Nanobody substitutions against a bacterial archease

Target, bacterial archease: MLKHNAGFKELEHTADVALEVWGPTMESLLEQAAKGMYSITQTELQEQKRTQMEIHLEALDLEGLLVDFLNELLYLGESQRLAFDEYKITVNDKNLSAIITGAPVKRQVKEIKAVTYHNLNIHKTENGLLVRIVFDV

Starting nanobody, numbered sequentially along the chain: QVQLVESGGGLVQPGGSLRLSCAASGFTFSDSSMNWYRQVPGQGLEWVTSIRRDGSPLYADSVKGRFTVSRDNPKSTVSLQMNSLKPEDTGVYYCMAREVGKRGGYHWGQGTQVTVSS

A model of the two together, with the target as the first chain:
Amino acid sequence: MLKHNAGFKELEHTADVALEVWGPTMESLLEQAAKGMYSITQTELQEQKRTQMEIHLEALDLEGLLVDFLNELLYLGESQRLAFDEYKITVNDKNLSAIITGAPVKRQVKEIKAVTYHNLNIHKTENGLLVRIVFDV
Amino acid sequence: QVQLVESGGGLVQPGGSLRLSCAASGFTFSDSSMNWYRQVPGQGLEWVTSIRRDGSPLYADSVKGRFTVSRDNPKSTVSLQMNSLKPEDTGVYYCMAREVGKRGGYHWGQGTQVTVSS
Repeated sequence: MLKHNAGFKELEHTADVALEVWGPTMESLLEQAAKGMYSITQTELQEQKRTQMEIHLEALDLEGLLVDFLNELLYLGESQRLAFDEYKITVNDKNLSAIITGAPVKRQVKEIKAVTYHNLNIHKTENGLLVRIVFDV
Repeated sequence: QVQLVESGGGLVQPGGSLRLSCAASGFTFSDSSMNWYRQVPGQGLEWVTSIRRDGSPLYADSVKGRFTVSRDNPKSTVSLQMNSLKPEDTGVYYCMAREVGKRGGYHWGQGTQVTVSS
């Protein structure tokens, strides 16, 4: 079965929480990584006060771009109490531009402190891009 | 010790100009992308402009054509020329550096106030 859809699933691990994320493009991979991260934290958004923000990043490699993107979302949650559920992402080489839309956090069950580089490798499979992400909780 | 120090803020009338500066130390400036954000009263943090390591600028639509960002790597400074200022440009302007390829390599200044009012 060819897998050309995007998605994520939480992986069973010992001390830390991890995701497996896939998608046909880097943009879809990034979106699913963000959605997976918020699924882990069980983040609920307020229905009102929708907020739109722009993010612009450059990195040395795609793994760095992924880590920086997710850590930026964590930073905005910490500093502004915002989380996001809509993403318009463009990746050109090792540059990211995104318009992200969300709202203030209504409820969050679990906290993620950081996204790590532990065994981080974005690679191609027959079904598109695949990555495993380990979080520091 | 990493430092980003913004300066050049102040009170200016609508239509006026200001030039902000951000002096950096304690990290490799030439390996960093530099950014300006602003905190508008009653609103969240808003991205204003970025300038990449190679000097390529990016601008928010709201400031495009009025603001010009530049960097001087030998002096480890980034500057923001703000022309045709509007009351909605009022806010605290923050310089932010992101060291490309370095874990945890982003740094924030303390901000400089810009007020556009009659």

Nothing here is tested in an assay: all structures and effects on binding are a model's predictions.

1. Q: What do S50→T and R52→Y in the nanobody's CDR2 do, together with R103→K in CDR3? A: The predicted effect is positive, and all three are carried forward. T50 rests against target H56, which serine only grazes. Y52 keeps arginine's contact with target E58 but loses its hydrogen bond to target N95, while K103 gives up contact with target Y117. No single substitution can take the credit.

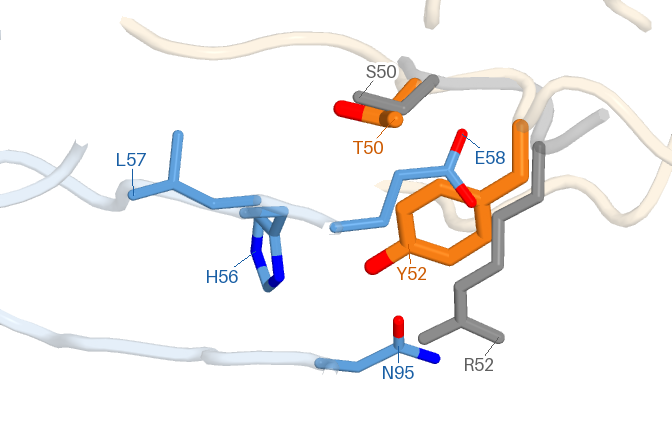
R52→Y and S50→T near target H56, E58 and N95, with old side chains gray, new ones orange and target residues blue. Here and below, any dashes link polar atoms that lie close in one sampled model; some don't hold up in repeat predictions, and the text doesn't count them.

2. Q: What about T50→K and Y52→R in CDR2, with Y106→V in CDR3? A: This candidate scores far below the best design so far. Beforehand, T50 meets target H56, Y52 meets target E58, and Y106 brushes target D68 and E72. Afterward, the model cannot place the nanobody reliably, and the cause cannot be assigned to one substitution.

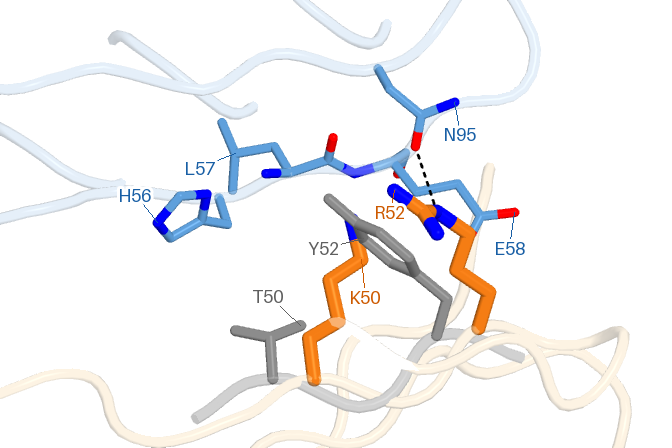
Y52→R and T50→K with target H56, L57, E58 and N95.

3. Q: How does Y52→M fare alone? A: The calculation strongly disfavors it. Tyrosine lies against target E58, whereas the methionine candidate finds no dependable placement. A flexible chain may be a poor replacement for a broad, rigid ring on this target strand.

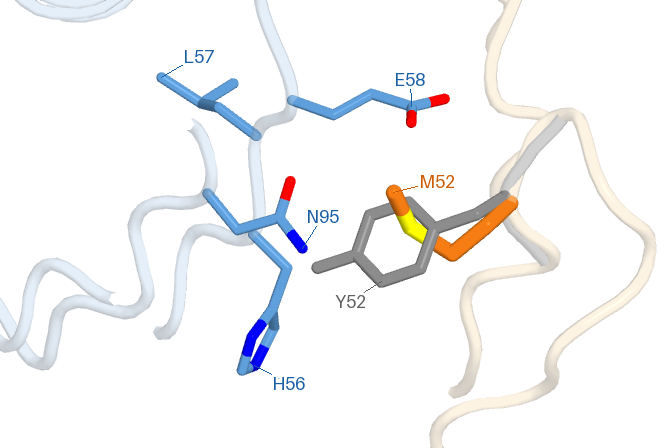
Y52→M overlaid on the earlier pose, with target H56, L57, E58 and N95.

4. Q: What follows from S33→P in CDR1? A: By the model, the nanobody is far less likely to bind. S33 sits against target E58; with proline, the complex is uncertain. Proline removes a hydroxyl and constrains the backbone, which may distort the loop.

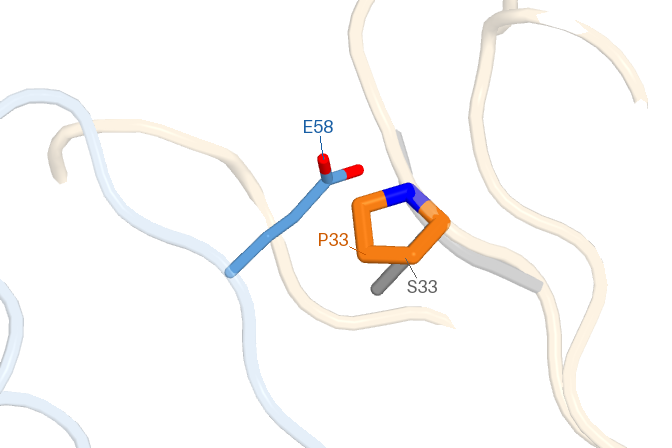
S33→P overlaid on the earlier pose, beside target E58.

5. Q: What does reversing a CDR3 charge with R98→E do? A: The predicted effect is strongly negative. R98 lies against target L57 and forms a salt bridge with E72 on a target helix. Glutamate would probably repel E72, although no trustworthy structure emerges to show it.

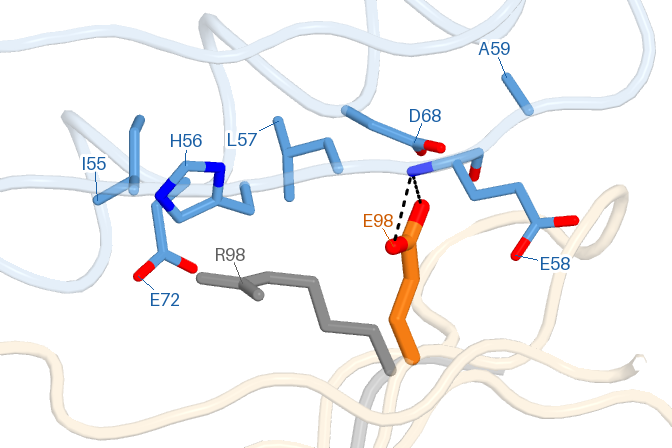
R98→E with target residues including L57, D68 and E72.

6. Q: What happens with a different ring in CDR2, Y52→H? A: It scores far below the best design so far. Histidine retains tyrosine's contact with target E58 and even adds a hydrogen bond to it, so the contacts do not explain the drop. An extra hydrogen bond does not guarantee better predicted binding.

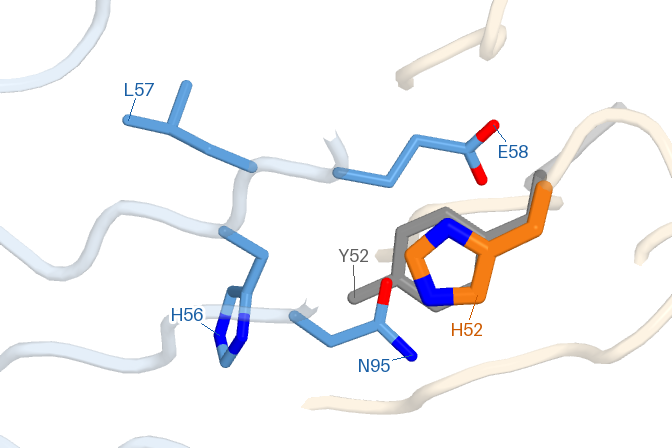
Y52→H with target H56, L57, E58 and N95.

7. Q: How does the model treat Y106→E in CDR3? A: It is heavily disfavored. Tyrosine only skims target D68 and E72, and the glutamate candidate has no well-defined binding position. Bringing another negative charge toward these acidic residues is a plausible cause.

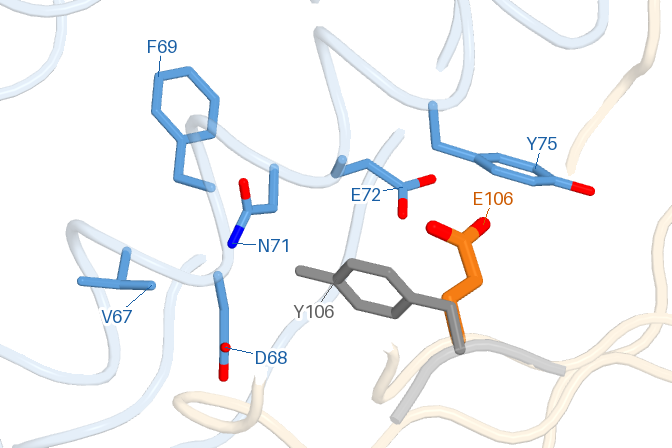
Y106→E overlaid on the earlier pose, with target residues including D68, E72 and Y75.

8. Q: What comes of lengthening a CDR2 side chain with T50→Q? A: Binding becomes much less likely, by the model. Threonine fits against target H56, while glutamine leaves the docking unresolved. The space beside H56 may suit only a short side chain.

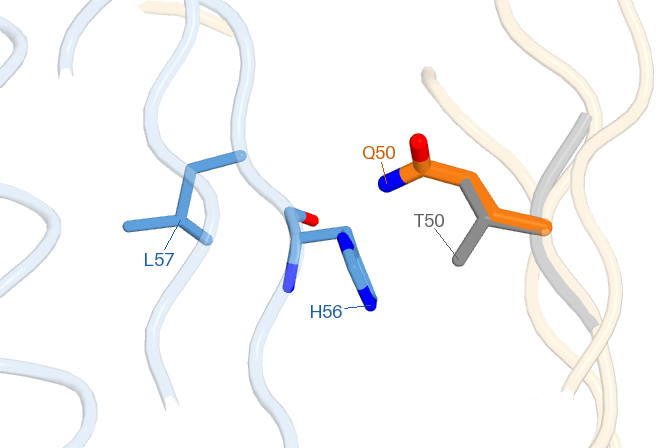
T50→Q overlaid on the earlier pose, with target H56 and L57.

9. Q: What if CDR3 gains a side chain through G101→E? A: The predicted effect is large and negative. Glycine hardly reaches target L60. Glutamate contacts target A59, L60 and G64 and hydrogen-bonds to the L60 backbone, while its own backbone bonds to target D68. However, its charge sits near target D61. That repulsion, or the loss of glycine's flexibility, may outweigh the added contacts.

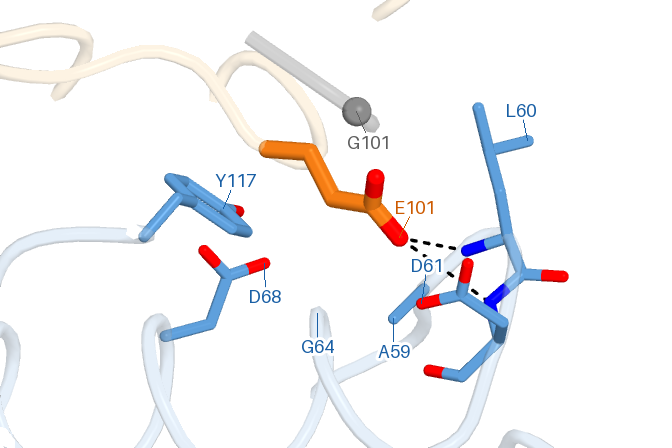
G101→E with target residues including L60, D61 and D68.

10. Q: How does a hydrophobic substitution in CDR3, R98→L, compare? A: This candidate is strongly disfavored by the calculation. Its placement is too uncertain to read contacts from. Leucine might mimic arginine's packing against target L57, but it cannot form the salt bridge to target E72, suggesting that the charge matters.

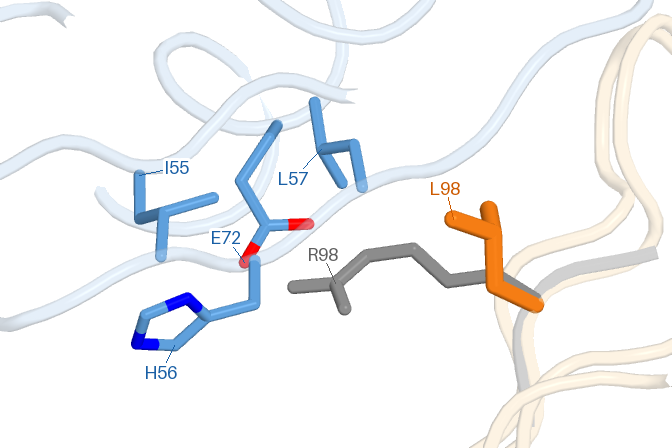
R98→L overlaid on the earlier pose, with target I55, H56, L57 and E72.

11. Q: What does S33→R do in CDR1? A: It scores far below the best design so far. Serine contacts target E58, and although arginine could in principle pair with that acid, no reliable complex results. Together with the proline candidate, this suggests a need for a small residue that leaves the backbone undisturbed.

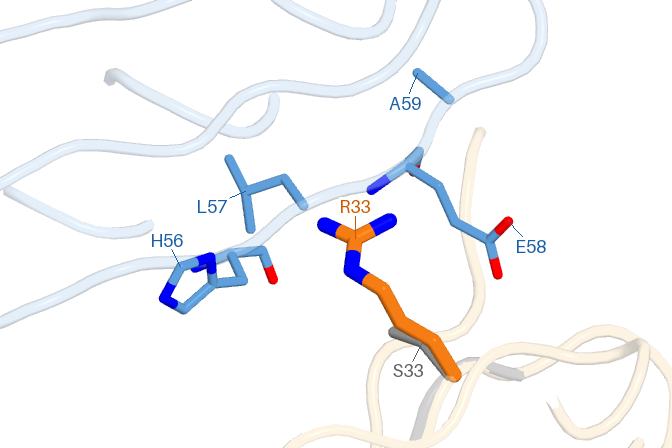
S33→R overlaid on the earlier pose, with target H56, L57, E58 and A59.

12. Q: What is the effect of S56→T in the nanobody's CDR2? A: The calculation favors it, and it joins the best design so far. Neither serine nor threonine touches the target consistently, but nanobody Y52 gains contact with target L57. The branched side chain may adjust the loop's shape, an indirect effect that the contacts cannot establish.

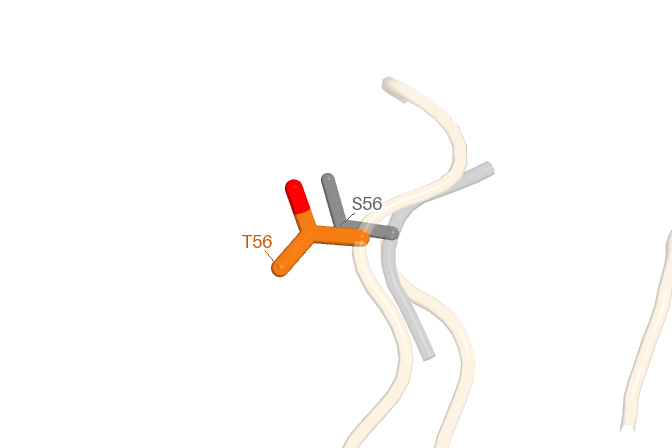
S56→T, with no target residue near enough to be drawn.

13. Q: What about N35→S in CDR1, combined with Y52→N and L58→K in CDR2? A: The predicted effect is strongly negative. Position 35 loses a faint contact with target H56. N52 keeps target E58 and hydrogen-bonds to target N95, but lacks tyrosine's packing against target L57 and N95. K58 merely grazes target H56, N95 and S97, whereas leucine sits snugly on H56. Nanobody R98 also switches its salt bridge from target E72 to D68, and nanobody Y106 hydrogen-bonds to E72. Looser packing may be responsible, though no one substitution is isolated.

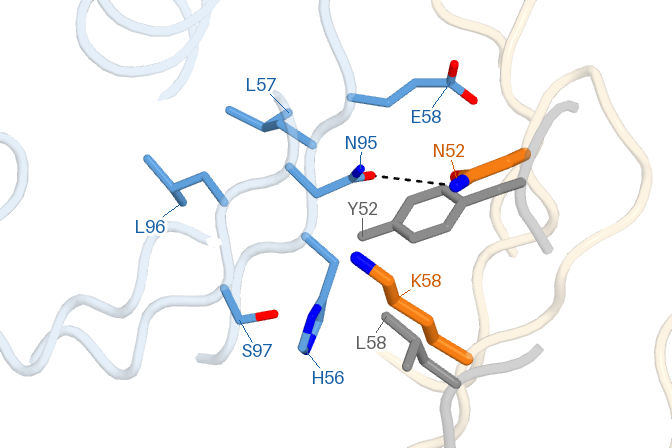
Y52→N and L58→K with target residues including H56, E58, N95 and S97.

14. Q: What happens with Y106→R in CDR3? A: This candidate scores far above the best design so far and replaces it. Tyrosine has no lasting target contact at this stage. Arginine forms a salt bridge with target E72 and lies against target Y75, while nanobody W108 loses its packing on Y75 but keeps a hydrogen bond. Charge complementarity is the likely reason, consistent with the opposite result for glutamate here.

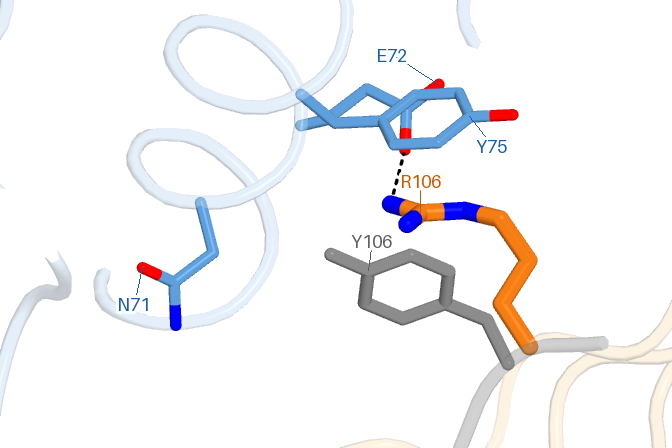
Y106→R with target N71, E72 and Y75.

15. Q: With R106 in place, what does R98→Y do in CDR3? A: By the model, this nanobody is much less likely to bind. Tyrosine touches and hydrogen-bonds to target D68, replacing arginine's contact with target L57 and salt bridge to target E72. As with glutamate and leucine, the missing positive charge probably matters, and R106 apparently cannot compensate.

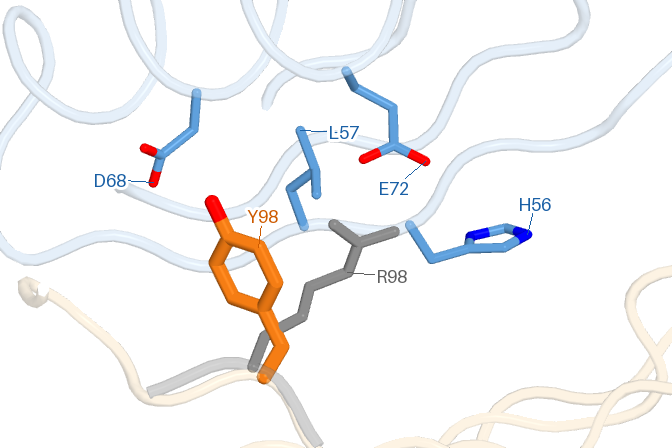
R98→Y with target H56, L57, D68 and E72.

16. Q: What does restoring the starting residue with T50→S do in CDR2? A: The predicted effect is about neutral, so T50 stays. Both side chains only brush target H56 in this setting, suggesting that threonine's extra methyl group contributes little.

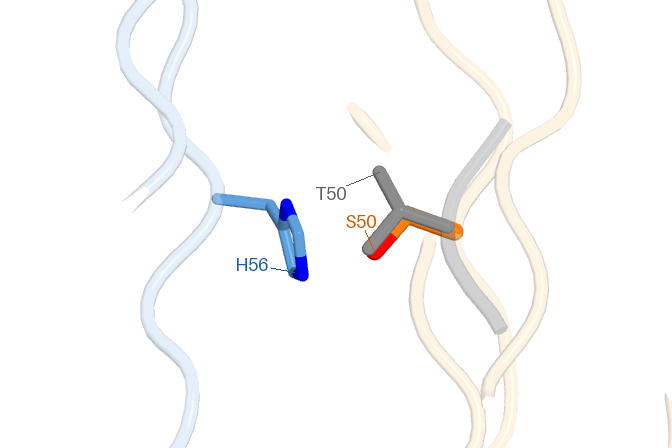
T50→S beside target H56.

The best design overall is candidate 14, which carries S50→T, R52→Y, S56→T, R103→K and Y106→R. It scores far above the starting nanobody, and the model is confident of its interface.

Final sequence: QVQLVESGGGLVQPGGSLRLSCAASGFTFSDSSMNWYRQVPGQGLEWVTTIYRDGTPLYADSVKGRFTVSRDNPKSTVSLQMNSLKPEDTGVYYCMAREVGKKGGRHWGQGTQVTVSS

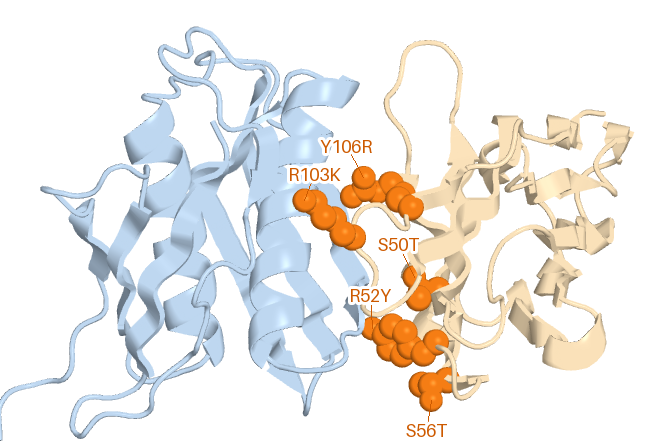
The whole final complex, with the target pale blue, the nanobody pale orange and side chains that differ from the start as orange spheres.

The predictions favor a binder that covers both the target strand around H56, L57 and E58 and the helical surface bearing E72 and Y75. Along the strand, nanobody W47 and L58 provide hydrophobic packing against target H56. Nanobody S33, Y52 and R53 surround target E58, with R53 supplying a salt bridge, and nanobody V100 extends the contact to target A59 and L60. Among the residues tried, the model prefers serine at nanobody position 33, serine or threonine at 50, and tyrosine at 52.

At the helix, the predictions favor arginines at nanobody positions 98 and 106, both paired with target E72, while nanobody W108 hydrogen-bonds to target Y75. Nanobody W47, R53, L58, V100 and W108 are never varied alone, so their roles rest on modelled contacts.

The calculation disfavors replacing R98, putting glutamate at 101 or 106 near the target's acids, lengthening the side chain at 33 or 50, and introducing proline at 33. Added contacts alone are not enough: fit and charge appear to count for more.